User: The target is the (Fe-S)-binding protein from Candidatus Verstraetearchaeota archaeon.

Target sequence: MSLREMSKEKIYRDSRKCIRCGYCVYVCPSWIAHGRREPYSPRARSILAALALENPGDTELLLMSLDTIYSCNTCKRCYLECPTGVNVADMVIYVRHFLVNALAEKGKL

Starting minibinder: DLEEQVEKLKKVFKKNPKLKKTMKKIFKKHAKTNPKAKELYEEAKKEGDEDKGIAEFFAHPPEQ

Folding the sequences together gives this model.
Amino acid sequence: MSLREMSKEKIYRDSRKCIRCGYCVYVCPSWIAHGRREPYSPRARSILAALALENPGDTELLLMSLDTIYSCNTCKRCYLECPTGVNVADMVIYVRHFLVNALAEKGKL
Amino acid sequence: DLEEQVEKLKKVFKKNPKLKKTMKKIFKKHAKTNPKAKELYEEAKKEGDEDKGIAEFFAHPPEQ
């Protein structure tokens, strides 16, 4: 087992803490600014973070994830409202580094 | 290192114009909702260094 699986498992475990209550969605300024569309919600970002980590070769998914992941202002308003303690801002910061590196590697190929 | 990541992305943009175009579109979109990103976008436009502006945004996005 590689250390990558342990890291992916950590993000996956955190994304699975979501009970789909929606409290985070209404406080997200980015969600409002993007027309109140679910992909720009904090809970959707947690799911996309896990998907991007699991599918590093899927360029279309990585580009779609860039849009939603970089729409986050990392303000932590959603974290304050989350009853299960999902810290989407920290997940976003981690995944941003991953996305940049993964896209840079594809440029070499 | 921030400067290293910026240089890596600029190299990627030279090899992948389609990827750069998509990332520019995302950068411009977020500049509409993030004042610090808007400043970066406008500075890159004034300097005529589009690649640097895009690379800086994705390597070190502005925090609130």

All structures and binding outcomes here are computed predictions, with nothing measured experimentally.

What does Q64N do to the binder?

Advisor: This variant is expected to bind about as well as the starting design, which remains the parent sequence. Gln64, at the binder's C-terminus, only grazes the target's Asn73, and the shorter amide of Asn64 does the same.

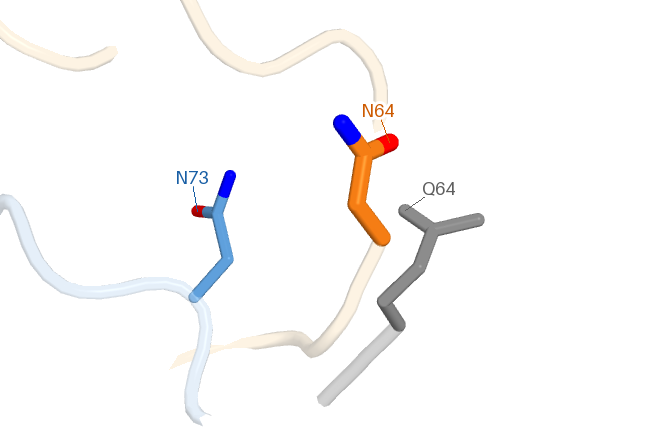
Q64N beside the target's Asn73, with the old side chain gray, the new one orange and target residues blue. Here and below, any dashes link polar atoms that lie close in one sampled model; the description keeps to bonds found in a majority of the models.

User: What about M23K?

Advisor: A weaker binder is expected, so the edit is dropped. Met23, in the binder's second helix, rests against the target's Leu66, whereas the lysine variant cannot be placed reliably on the target. A charged group probably suits this nonpolar spot poorly.

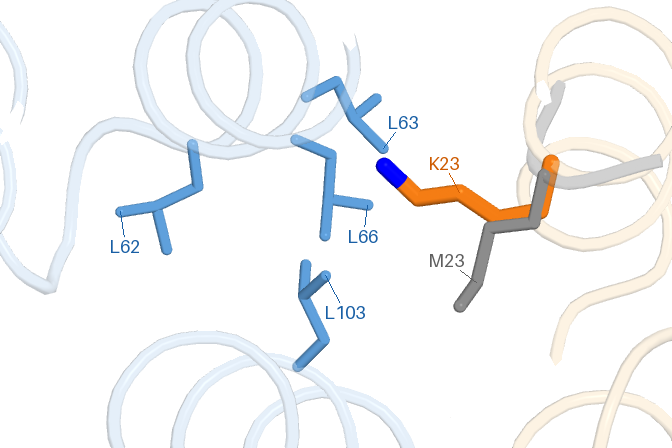
M23K overlaid on the earlier pose, near the target's Leu62, Leu63, Leu66 and Leu103.

User: And F57A?

Advisor: Predicted binding is essentially unchanged, and the parent sequence stays. Phe57, in the fourth helix, lies against the target's Tyr70, which alanine scarcely reaches. The binder's Pro61 also leaves that ring, but new contacts may compensate, including a salt bridge from the binder's Lys8 to the target's Glu105.

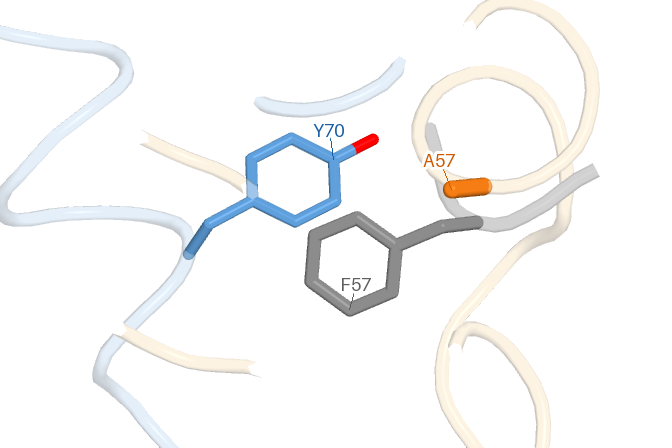
F57A next to the target's Tyr70.

User: How does K8A+F58L+Q64N fare?

Advisor: It is expected to be a stronger binder and becomes the parent sequence. The pose shifts. In the first helix, Lys8 has no lasting partner, while Ala8 fits against the target's Ala104 and Gly107, whose small size lets a helix come close. Leu58 gives up the phenylalanine's contact with the target's Leu66 but keeps both the packing and the backbone hydrogen bond with Tyr70. Asn64 now hydrogen-bonds to the backbone of the target's Asn73. Q64N makes no difference alone, so the other edits probably matter, but their shares cannot be separated.

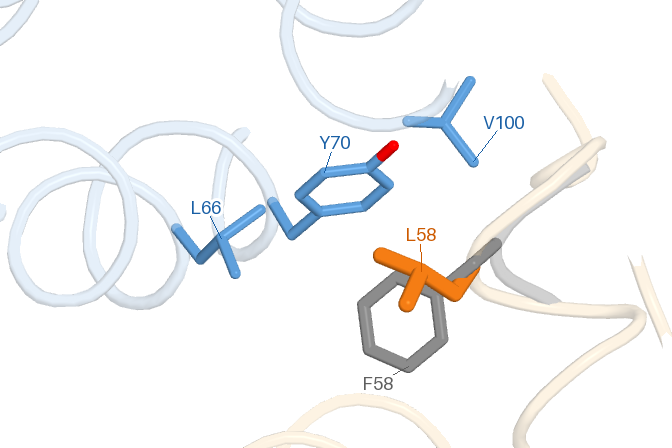
F58L among the target's Leu66, Tyr70 and Val100.

User: What happens with M23G+L58H+E63S?

Advisor: The variant is expected to be a much weaker binder and is discarded. In the parent sequence, Met23 and Leu58 both touch the target's Tyr70, and Glu63, in the binder's tail, lies against the target's Ile93. After the edits, no dependable pose emerges. Glycine removes a side chain and can loosen a helix, histidine adds polarity and serine has little reach, so any of them could contribute.

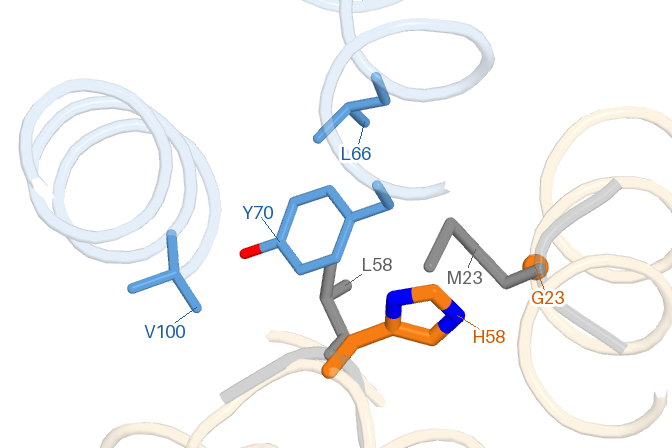
L58H and M23G overlaid on the earlier pose, with the target's Leu66, Tyr70 and Val100.

User: What does Q5K do?

Advisor: It gives what is expected to be a stronger binder, and it is carried forward. Gln5, in the first helix, hydrogen-bonds to the target's Asn101. Lys5 keeps that bond and also leans on the target's Val100, plausibly because its long carbon chain can pack while its tip stays polar. Elsewhere, the binder's Phe57 gains contact with the target's Tyr70, and Asn64 loses its hydrogen bond.

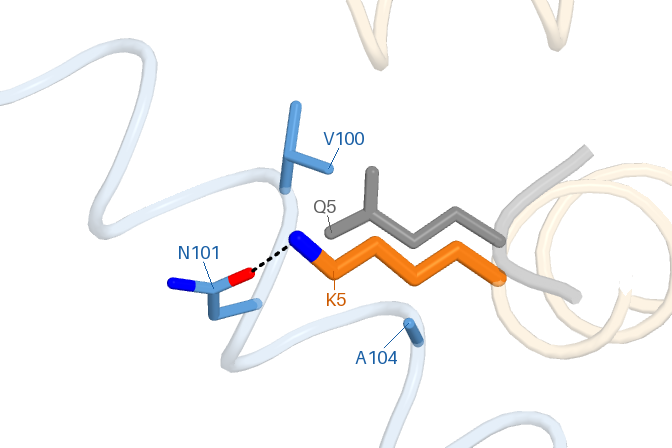
Q5K alongside the target's Val100, Asn101 and Ala104.

User: And L9V+M23R?

Advisor: Expect a far weaker binder, so neither edit stays. The binder's Leu9 contacts the target's Leu103, and Met23 meets the target's Leu66 and Tyr70, but the variant finds no convincing placement. Arginine may pose the same charge problem as lysine at position 23, although valine's shorter reach could also hurt.

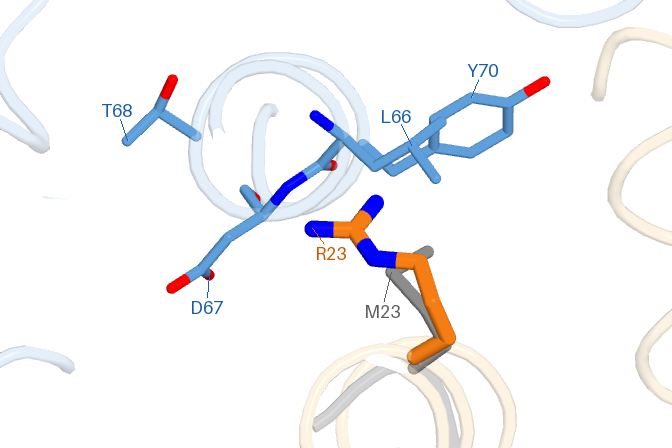
M23R overlaid on the earlier pose, by the target's Leu66, Asp67, Thr68 and Tyr70.

User: What comes of A59Q?

Advisor: This variant is expected to be a stronger binder and takes over as the parent sequence. Both alanine and glutamine at this fourth-helix position merely brush the target's Val100, so local contacts do not explain the gain. Farther away, the binder's Lys11 reaches the target's Gly107 and Asn64 recovers its hydrogen bond, while the binder's Leu19 leaves the target's Leu63.

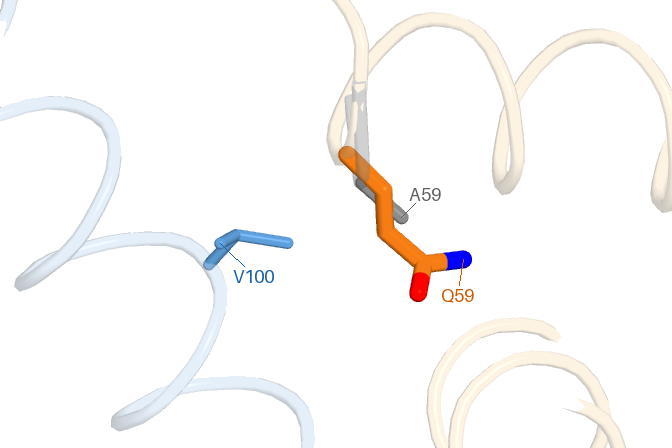
A59Q near the target's Val100.

User: How about L19V+L58F?

Advisor: A much weaker binder is expected, and the parent sequence is kept. Leu19, in the second helix, contacts the target's Leu66, whereas Val19 only skims its Leu63. Phe58 keeps the interactions with the target's Tyr70 and adds Leu66 and Val100. However, the pose shifts, and the binder's Lys5, Ala8 and Thr22 lose their respective contacts with the target's Asn101, Gly107 and Asp67. The larger ring may nudge the binder out of place, though the two edits are not separated here.

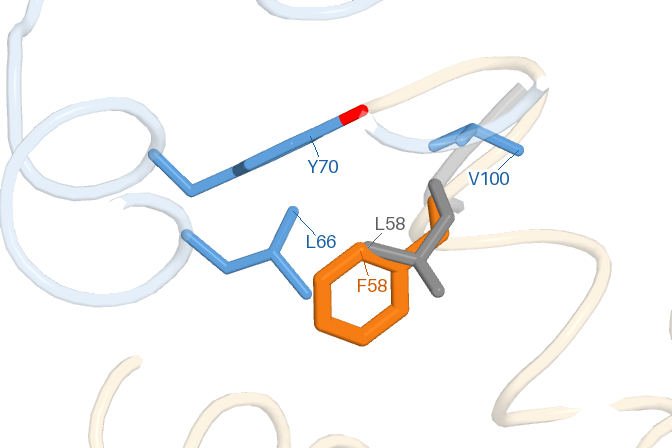
L58F facing the target's Leu66, Tyr70 and Val100.

User: What is the effect of L9F?

Advisor: The variant is expected to be a far weaker binder and is set aside. Leu9 and Phe9 touch the same target residues, Val100, Leu103 and Ala104, so the contacts alone do not account for the drop. A rigid ring may fit less comfortably between the helices than leucine does.

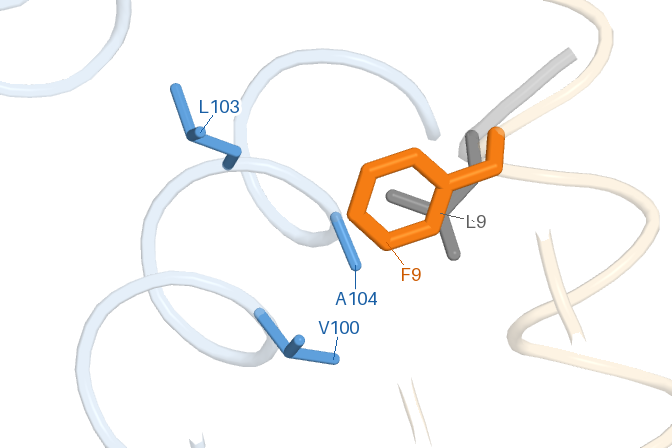
L9F against the target's Val100, Leu103 and Ala104.

User: And K11H+K29R+E63M?

Advisor: Together they are expected to make a weaker binder, so none is kept. His11 retains the first helix's contact with the target's Gly107, and Met63 retains the tail's contact with Ile93. In the second helix, Arg29 settles against the target's His34, which Lys29 hardly reaches. The cause is unclear from these contacts, though the charges removed at positions 11 and 63 might matter.

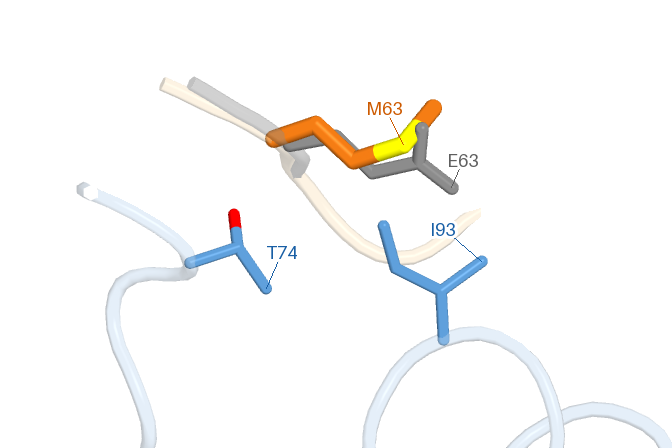
E63M beside the target's Thr74 and Ile93.

User: What about L9W+L58W+E63I?

Advisor: This one is expected to be a much weaker binder, and it goes no further. In the parent sequence, Leu9 meets the target's Val100, Leu103 and Ala104, Leu58 meets Tyr70, and Glu63 meets Ile93. The variant has no trustworthy pose. Two bulky tryptophans could crowd the interface, in line with the phenylalanine result at position 9, but no single edit can be blamed.

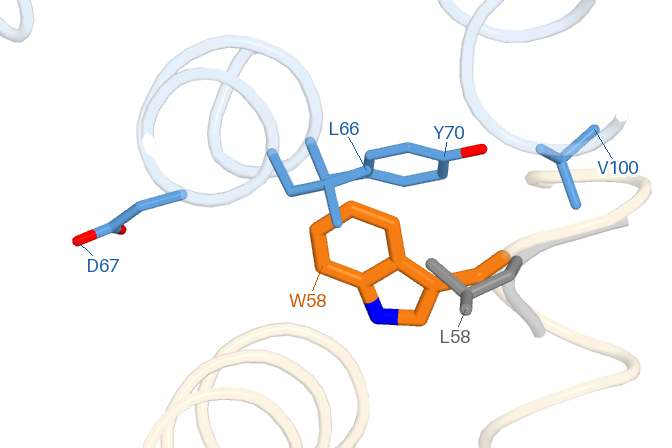
L58W overlaid on the earlier pose, among the target's Leu66, Asp67, Tyr70 and Val100.

User: How does L19V+Q59V turn out?

Advisor: It is expected to be a stronger binder, and both edits enter the parent sequence. Val19 contacts the target's Leu63 where Leu19 contacts Leu66, and the binder's Leu58 now reaches Leu66. Val59, like glutamine, stays at the fringe of the target's Val100. The binder's Lys29 gains the target's His34, while a few contacts are lost, including the backbone hydrogen bond from the binder's Pro62 to the target's Arg96. Neither edit can take sole credit, but since Val19 is acceptable here, Phe58 looks the likelier problem in L19V+L58F.

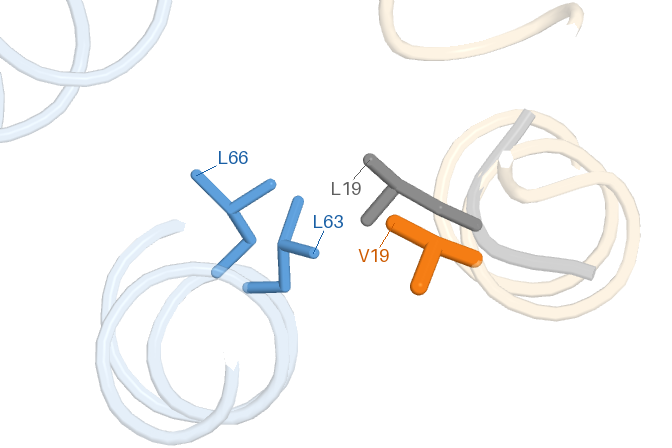
L19V near the target's Leu63 and Leu66.

User: What does E4Q+L58V+E63K do?

Advisor: The expected result is a far weaker binder, so the parent sequence stands. The binder's Glu4 forms a salt bridge with the target's Lys108, and Glu63 forms one with Arg96 while touching Ile93. Neutral Gln4 and positive Lys63 hold no lasting target contacts, and the lysine may be repelled by Arg96. The shorter Val58 keeps the target's Tyr70 but loses Leu66. Each of these losses could contribute.

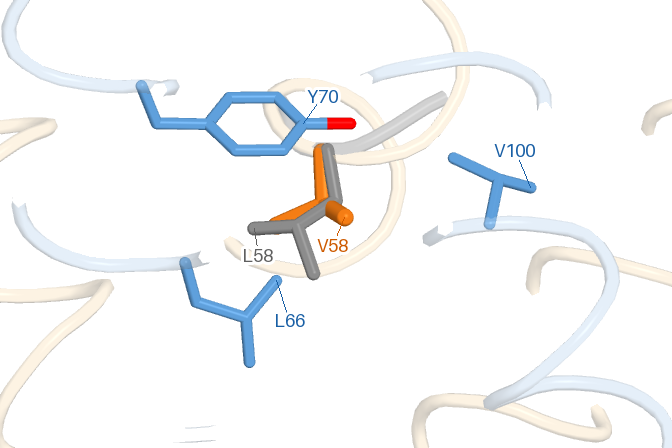
L58V with the target's Leu66, Tyr70 and Val100.

User: And A8G+T22I+K29L?

Advisor: That combination is expected to be a weaker binder and is not adopted. Without alanine's methyl group, Gly8 makes only glancing contact with the target's Ala104 and Gly107. Ile22, in the second helix, touches the target's Asp67 as threonine does. Leu29 cannot reproduce lysine's hydrogen bond to the backbone of the target's Ala33, and it largely loses His34. The changes at positions 8 and 29 are plausible causes, though neither is isolated.

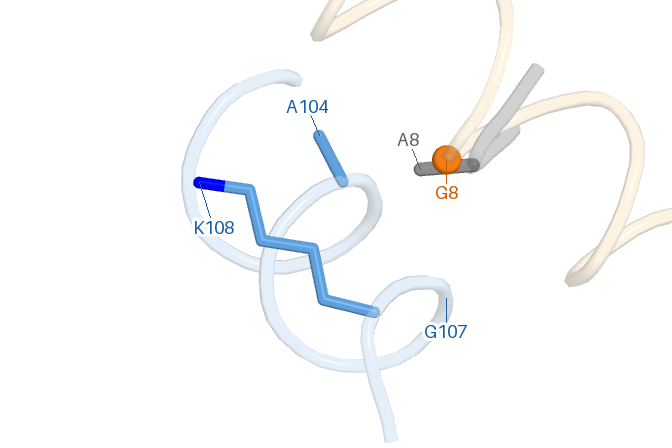
A8G opposite the target's Ala104, Gly107 and Lys108.

User: What happens with L58Q?

Advisor: By itself, this edit is expected to make a much weaker binder, and leucine stays. Leu58 nestles against the target's Leu66 and Tyr70, with a backbone hydrogen bond to the latter. With glutamine, the binder has no reliable placement. The two side chains are similar in size, which suggests that a polar amide is costly in this hydrophobic patch.

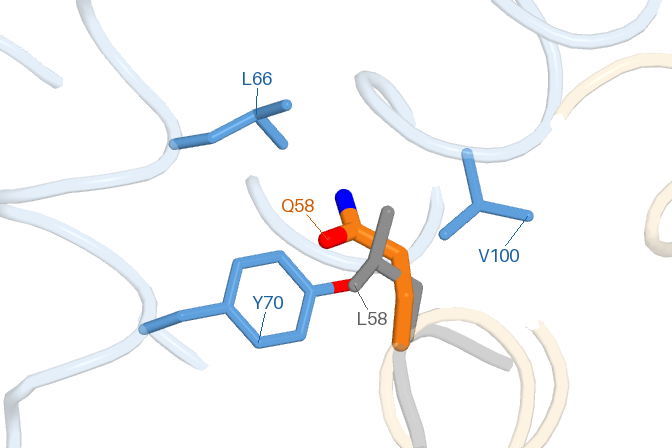
L58Q overlaid on the earlier pose, near the target's Leu66, Tyr70 and Val100.

User: How about H30N?

Advisor: A far weaker binder is expected here, so the edit is left out. His30, in the second helix, hydrogen-bonds to the backbone of the target's Tyr70 and rests against Asn73. Asparagine preserves the bond but loses the Asn73 contact. The hydrogen bond alone is apparently not enough, and the ring's shape and reach probably matter too.

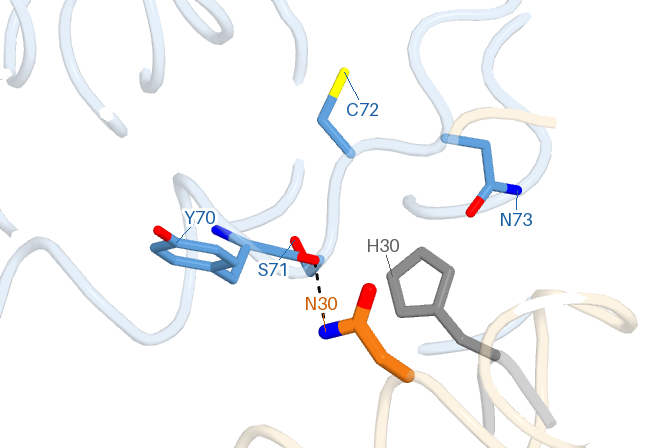
H30N beside the target's Tyr70, Ser71, Cys72 and Asn73.

User: What does I26V change?

Advisor: The variant is expected to be a weaker binder, and isoleucine is retained. Ile26, in the second helix, spans the target's Asp67, Tyr70 and Ser71. Valine, one carbon smaller, misses Ser71. Other contacts rearrange, with the binder's Leu58 losing the target's Leu66, so the extra carbon may help seat the wider interface.

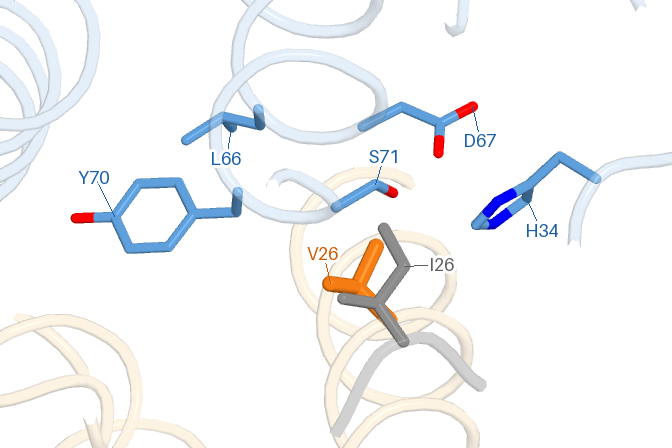
I26V amid the target's His34, Leu66, Asp67, Tyr70 and Ser71.

User: And P62Q?

Advisor: It is expected to yield a weaker binder, so the parent sequence is unchanged. Pro62, in the tail, only brushes the target's Thr74 and Arg96. Gln62 makes fuller contact with Arg96, but the binder's Lys29, His30 and Pro61 lose their packing against the target's His34, Asn73 and Tyr70, respectively. Proline's rigidity may help position the tail.

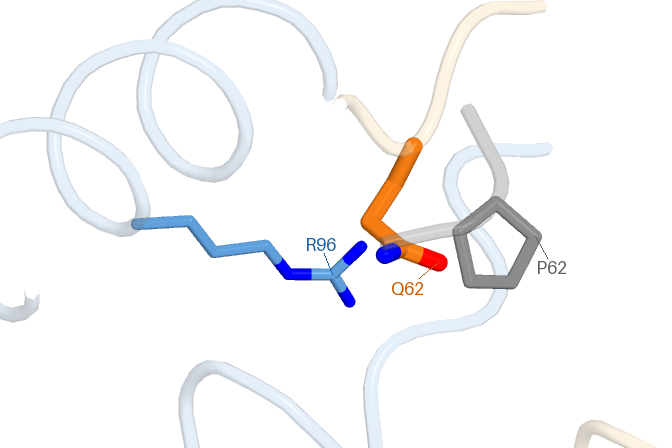
P62Q by the target's Arg96, with the earlier binder overlaid on the new pose.

User: Which design is best overall, and what does this target want from a binder?

Advisor: The best is the parent sequence reached with L19V+Q59V. Relative to the start it carries Q5K+K8A+L19V+F58L+A59V+Q64N, and it is expected to be a much stronger binder, with a confidently modelled interface.

Final sequence: DLEEKVEALKKVFKKNPKVKKTMKKIFKKHAKTNPKAKELYEEAKKEGDEDKGIAEFLVHPPEN

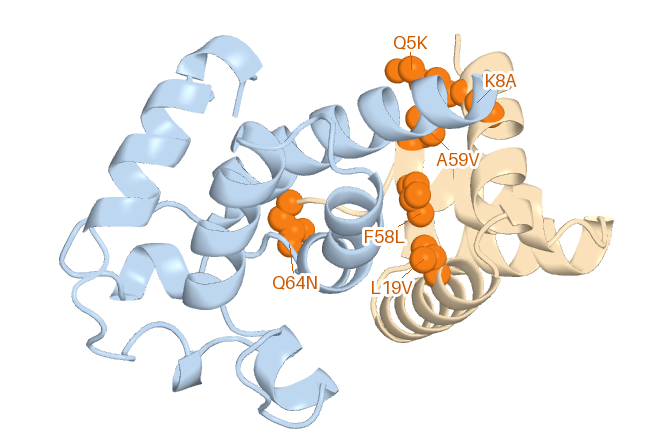
The final complex, with the target pale blue, the binder pale orange and side chains that differ from the start as orange spheres.

The predictions favor well-fitted nonpolar side chains around the target's Leu66 and Tyr70: methionine at binder position 23, isoleucine at 26 and leucine at 58, with valine at 19 reaching the target's Leu63. His30 adds a hydrogen bond and a ring contact beside this patch, while Phe57 appears more dispensable, at least in the starting design.

Along the target helix running from Val100 to Lys108, they favor a small alanine at binder position 8, leucine at 9 and lysine at 5 for the bond to Asn101. At the edges, the best design keeps Glu4 and Glu63 opposite the target's Lys108 and Arg96, and Lys29 by its Ala33 backbone, although these are only varied alongside other edits.

The predictions argue against positive charge at position 23, polar side chains at 58, aromatic bulk at 9 and probably 58, trimming Ile26 or His30, and replacing Pro62 with glutamine. Extra contacts at one position count for little in these models if the rest of the binder sits less well.